The target is a helix-turn-helix transcriptional regulator from Roseobacteraceae.

Target sequence: MKPIRSTSDLSAFLRITRQQKGWTQAQLGERAGVAEKHVNRIENGANEPRISTVIALLAALGFELMAQETGADASIGQSVEDLF

Starting nanobody, numbered sequentially along the chain: QVQLQESGGGLVQAGGSLRLSCAASGNDISNYDVGWYRQAPGKERELVASITSDGSTNYADSVKGRFTISRDNAKNTVYLQMNSLKPEDTAVYYCAAVLTPFVGIRPRNEAAYTYWGQGTQVTVSS

Every structure here, and every gain, loss or tie, is computed rather than measured.

## Trial 1: L99F

Per the model, L99F probably leaves recognition of the target intact. The binder's Leu99, in CDR3, has no steady partner, and the phenylalanine replacing it only grazes target Phe13. Binder Thr114 also settles against target Gln20, but the starting design remains the baseline.

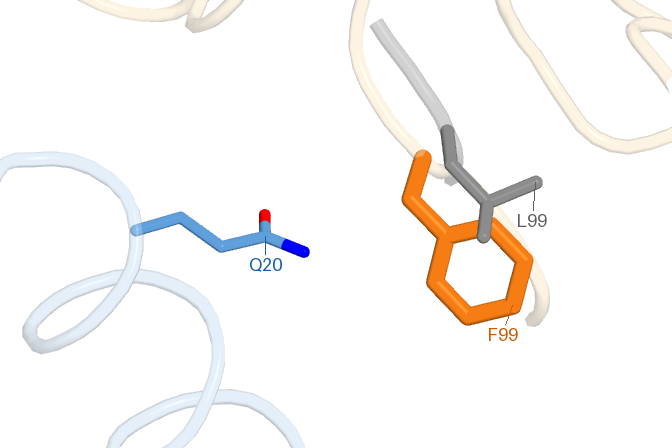
L99F near target Gln20, with the old side chain in gray, the new one in orange and target residues in blue. In every panel, a dashed line is a polar contact in that particular model; the text follows the consensus of the predictions, so the two can differ.

## Trial 2: P107M

Mutant P107M shows greatly diminished predicted binding. Pro107 of CDR3 rests against Phe63 on a target strand, whereas with methionine the complex cannot be modelled reliably. Proline restricts the backbone, so it may hold this part of the loop in a shape that fits. The change is dropped.

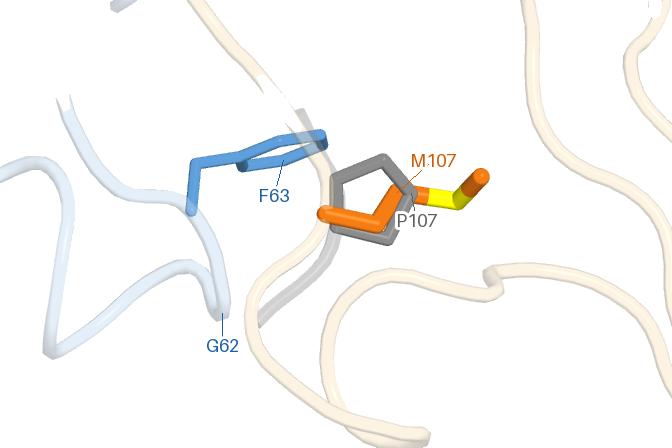
P107M with target Gly62 and Phe63.

## Trial 3: A111E

If A111E were made, binding would probably be about the same. In CDR3, Glu111 keeps alanine's backbone hydrogen bond to target Lys21 and adds salt bridges to target Lys21 and Arg31, while binder Arg108 meets target Gly62. The charges match, but exposed salt bridges often barely repay the cost of displacing water, which may explain the tie. The baseline stands.

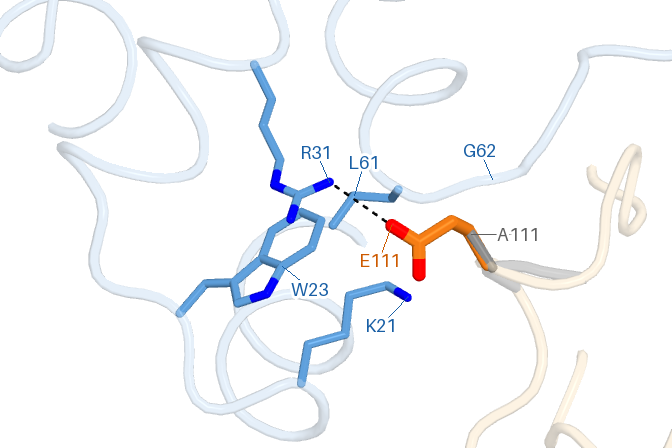
A111E with target Lys21, Trp23 and Arg31.

## Trial 4: T100L+A111E+T114S

Looking at T100L+A111E+T114S, all in CDR3, the predicted verdict is favorable. Thr100 touches target Phe63, and the more hydrophobic leucine reaches target Phe13 as well. Glu111 forms the same salt bridges as before, and Ser114 hydrogen-bonds to target Gln20, which threonine only brushed.

Elsewhere, binder Arg106 gains a salt bridge to target Glu64, while binder Ile105 and Pro107 lose touch with target Leu58 and Phe63, respectively. A111E alone was neutral, which suggests that at least one of the other changes matters, but their shares cannot be separated. This variant becomes the baseline.

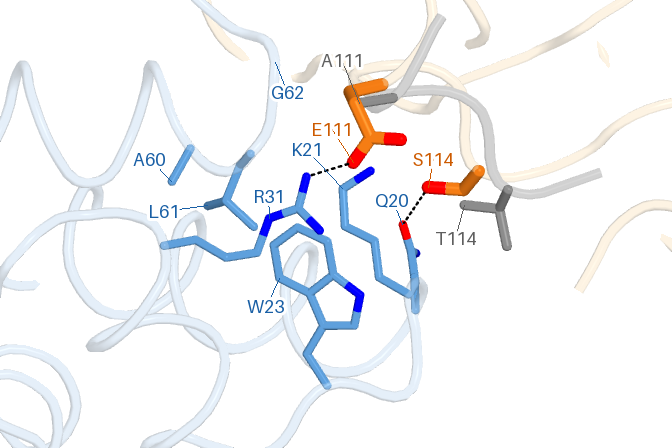
A111E and T114S with target Gln20, Lys21 and Arg31.

## Trial 5: R106D

The predicted outcome for R106D, compared with the baseline, is a heavy loss. Arg106 of CDR3 lies along target Glu64 and Met66, holding Glu64 through both a backbone hydrogen bond and a salt bridge. Aspartate yields no dependable complex, plausibly because it removes that attraction and sets a negative charge beside another. Arginine stays.

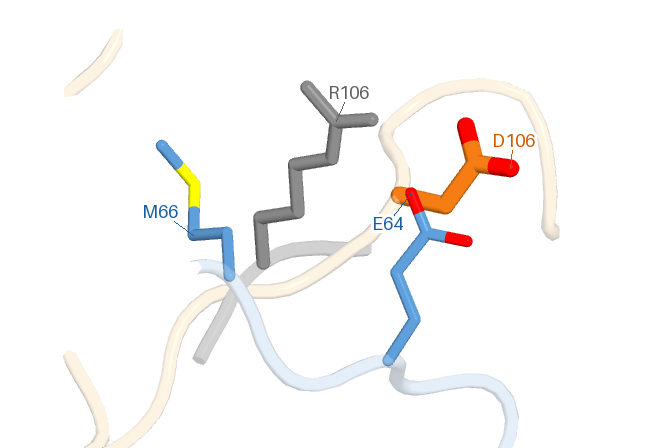
R106D, laid onto the earlier design's pose, with target Glu64 and Met66.

## Trial 6: D33T

For the D33T variant, the predicted affinity improves. Neither aspartate nor threonine at this CDR1 position makes steady contact with the target. However, Thr52 and Asp54 of the binder's CDR2 now meet target Met1, while binder Glu111 loses its salt bridge to target Lys21. The effect seems indirect, and the contacts do not fully explain it. D33T joins the baseline.

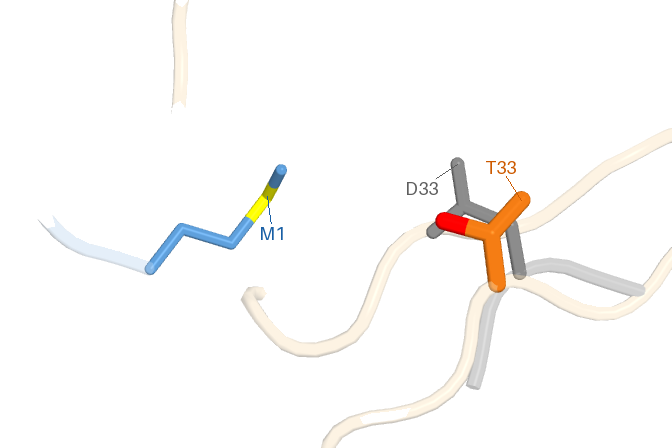
D33T with target Met1.

## Trial 7: G104S

Per the model, G104S probably impairs recognition of the target. Serine preserves the backbone hydrogen bond from this CDR3 position to target Met66, and binder Val103 gains contact with target Gln68. The contacts therefore do not account for the decline. The loop may need glycine's small size or backbone freedom here, and the baseline keeps it.

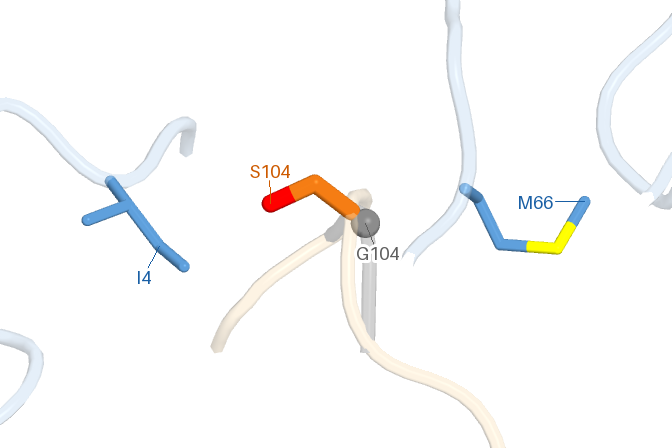
G104S with target Ile4 and Met66.

## Trial 8: S53Q

Mutant S53Q has diminished predicted binding. Ser53 in CDR2 only skims target Met1. The longer glutamine leans against it, but neighboring binder Asp54 loses its own contact with that methionine. The change seems to trade one contact for another, and it is not kept.

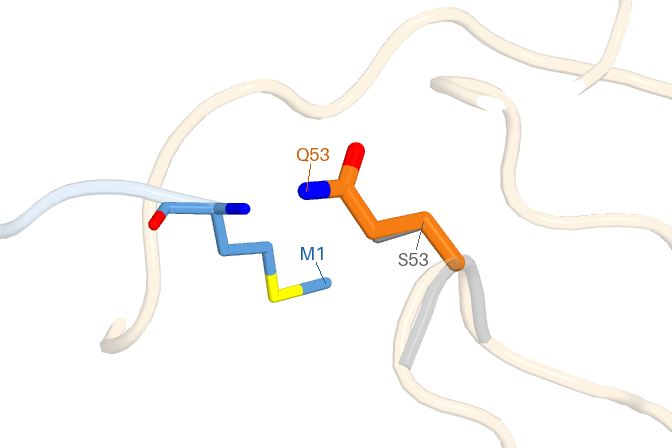
S53Q with target Met1, the old binder laid onto the new pose.

## Trial 9: R106W

If R106W were made, binding would probably be compromised. Tryptophan retains the backbone hydrogen bond to target Glu64 and the contact with target Met66, but loses the salt bridge and packing against Glu64. Together with the larger loss for aspartate, this suggests that the position benefits from a positive charge, which bulk cannot replace. The baseline is unchanged.

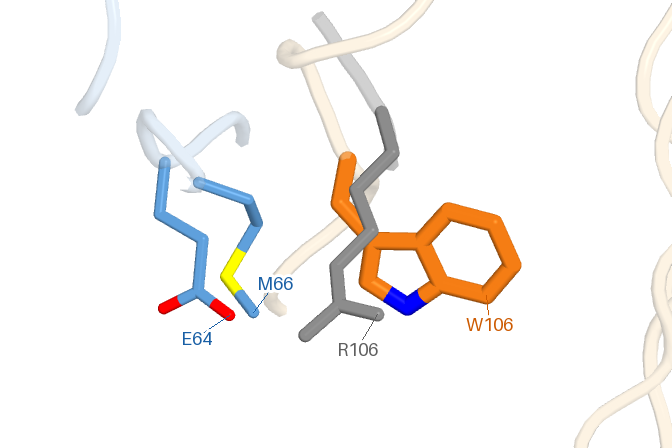
R106W with target Glu64 and Met66.

## Trial 10: T52N+S53I+L100D

Looking at T52N+S53I+L100D, the predicted verdict is strongly unfavorable. In CDR2, Asn52 gives up threonine's contact with target Met1, while Ile53 makes a fuller one than serine did. In CDR3, Asp100 hardly reaches target Phe13 and loses target Phe63, although binder Pro107 regains the latter. Placing a charge beside aromatic rings is a likely cost, but no change is tested alone. All are discarded.

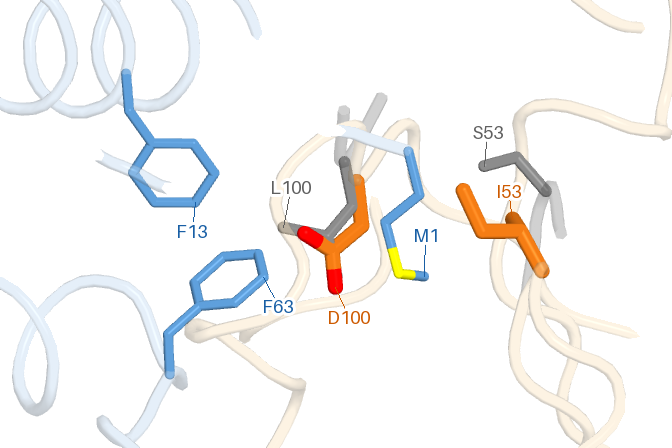
S53I and L100D with target Met1, Phe13 and Phe63.

## Trial 11: L99F

The predicted outcome for L99F, set against the current baseline, is a gain. Here Leu99 only brushes target Phe13 and Gln20, whereas phenylalanine nestles against Ile16, a hydrophobic partner on the same target helix. Binder Tyr32 gains a hydrogen bond to target Gln20, and the backbone of binder Ala112 gains one to target Lys21. Binder Leu100 leaves target Phe63, and binder Ser114 swaps its hydrogen bond to Gln20 for simple contact.

This change was neutral in the starting design, so the intervening changes may have positioned the loop to use the ring. Phe99 enters the baseline.

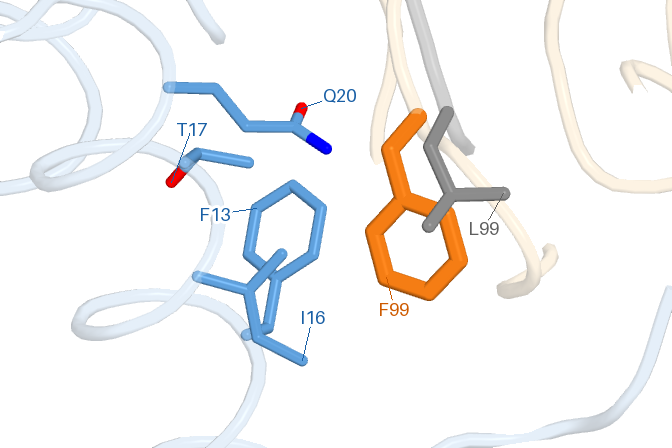
L99F with target Phe13, Ile16, Thr17 and Gln20.

## Trial 12: F102D

For the F102D variant, the predicted affinity declines sharply. Phe102 of CDR3 sits among target Lys2, Ile4, Asp9 and Phe13, and without it the model finds no convincing arrangement. Aspartate removes a broad hydrophobic surface and would bring a like charge near Asp9, either of which could be costly. Phenylalanine is retained.

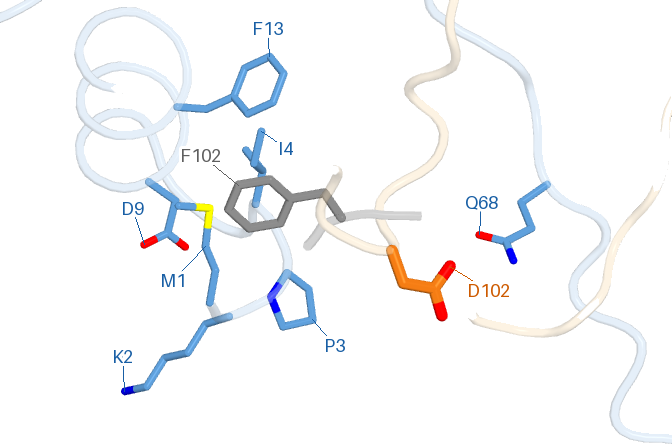
F102D with target Lys2, Ile4, Asp9 and Phe13.

## Trial 13: A112R

Per the model, A112R probably impairs recognition severely. Ala112 in CDR3 tucks against target Gly62 and Phe63 while its backbone bonds to target Lys21. With arginine, the binder's placement becomes uncertain. A long, positive side chain may not fit this close approach, especially near a lysine. Alanine stays.

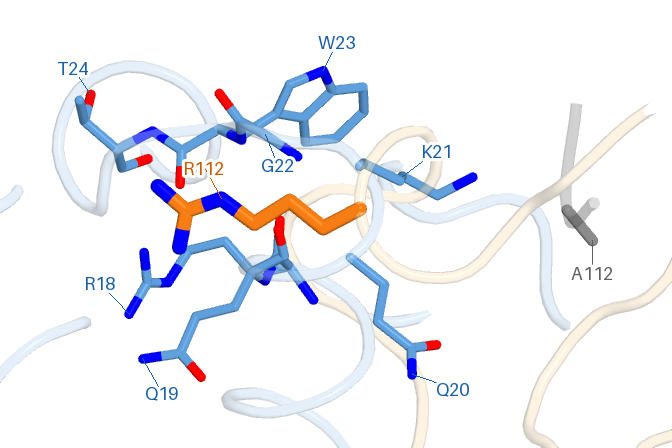
A112R, laid onto the earlier design's pose, with target Gln20, Lys21 and Trp23.

## Trial 14: F99I+L100N+P101L

Mutant F99I+L100N+P101L shows much diminished predicted binding. Position 99 shifts from target Ile16 to Gln20. Asn100 and Leu101 both lose their predecessors' contact with target Phe13, although the backbone bond from position 101 to target Lys2 survives. Binder Thr52 leaves target Met1, and binder Ala112 loses its bond to target Lys21.

New contacts from binder Val103, Ile105 and Pro107 do not compensate. Weaker hydrophobic coverage of the target helix is a reasonable explanation, though no single change can be blamed. The baseline holds.

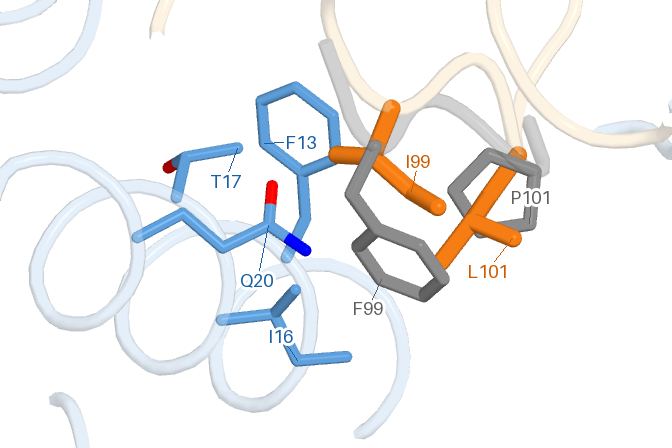
F99I and P101L with target Phe13, Ile16 and Gln20.

## Trial 15: Y32R+S53K+V103T

If Y32R+S53K+V103T were made, binding would probably be badly compromised. In CDR1, Arg32 loses tyrosine's hydrogen bond to target Gln20. In CDR2, Lys53 reaches target Met1. In CDR3, Thr103 keeps valine's backbone bond to target Lys2 and contact with Met1, but lies against Lys2 instead of Pro3.

Binder Asp54 and Leu100 add contacts, yet binder Phe99 leaves target Ile16 and binder Ala112 loses its bond to target Lys21. A looser hold on the helix may outweigh the additions, though the responsible change is unknown. None is kept.

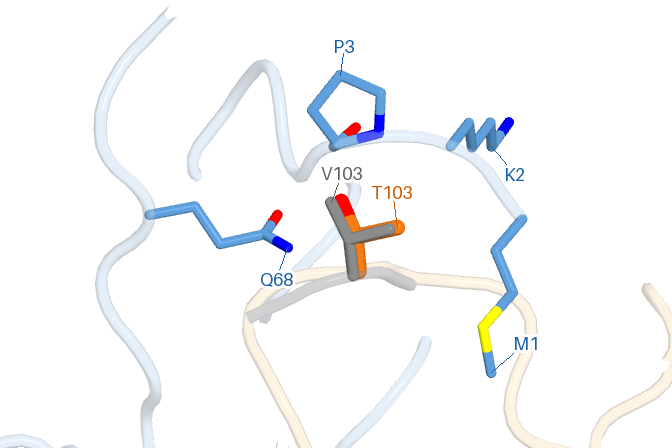
V103T with target Met1, Lys2 and Pro3.

## Trial 16: R108K

Looking at R108K, the predicted verdict is neutral. Lysine at this CDR3 position keeps the backbone hydrogen bond to target Gly62 and the contacts with target Phe63 and Glu64. It gives up arginine's hydrogen bond to the backbone of target Ala59 and its packing against Ala59 and Gly62, which therefore seem dispensable. With no advantage to lysine, the baseline keeps arginine.

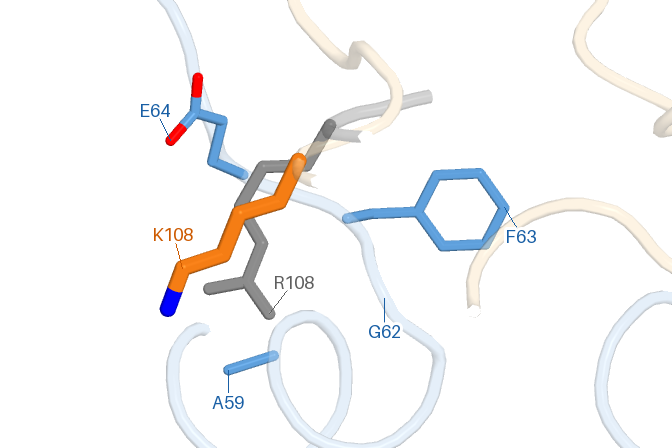
R108K with target Ala59, Gly62, Phe63 and Glu64.

## Trial 17: G104I

The predicted outcome for G104I, relative to the baseline, is a large loss. Gly104 bonds through its backbone to target Met66, while isoleucine leaves no trustworthy model of the complex. Serine was already worse, and this bulkier, branched residue is worse still, consistent with tight space or a backbone shape that suits glycine. The change is dropped.

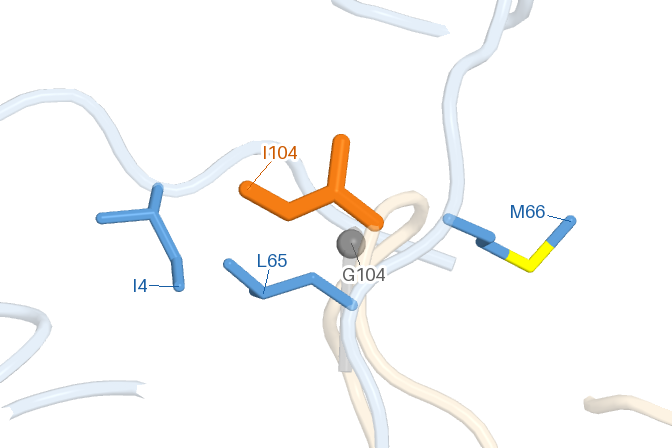
G104I with target Ile4, Leu65 and Met66.

## What the predictions favor

The best design carries D33T+L99F+T100L+A111E+T114S. It is predicted to bind far better than the starting nanobody, with a confidently modelled interface.

Final sequence: QVQLQESGGGLVQAGGSLRLSCAASGNDISNYTVGWYRQAPGKERELVASITSDGSTNYADSVKGRFTISRDNAKNTVYLQMNSLKPEDTAVYYCAAVFLPFVGIRPRNEEAYSYWGQGTQVTVSS

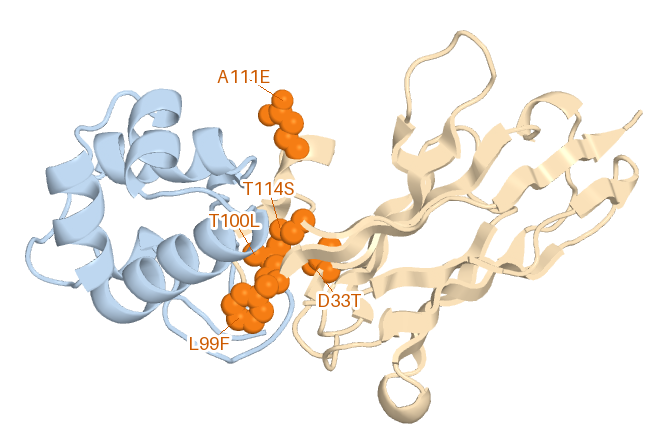
The whole final complex, with the target in pale blue, the binder in pale orange and side chains that differ from the start as orange spheres.

The predictions favor a CDR3 that covers the target's hydrophobic Ile4, Phe13, Ile16 and Phe63, using binder Val98, Phe99, Leu100, Pro101, Phe102 and Ile105. Backbone hydrogen bonds fasten this loop to target Lys2, Gly62, Glu64 and Met66. Glycine at binder position 104, proline at 107 and a small residue at 112 appear to preserve that fit.

Among the binder's polar positions, 106 prefers a positive side chain facing target Glu64, and 108 accepts arginine or lysine. Glu111's salt bridges bring no clear benefit alone. Around the edges, binder Tyr32 bonds to target Gln20, binder Thr52 and Asp54 meet target Met1, and threonine is favored over aspartate at 33 despite making no steady contact.

The predictions argue against aspartate at binder positions 102 and 106, and probably at 100, against replacing Gly104 or Pro107, and against a bulky positive residue at 112. They also discourage lengthening Ser53 to reach target Met1, since every variant that did so fared worse, although only glutamine was tested alone.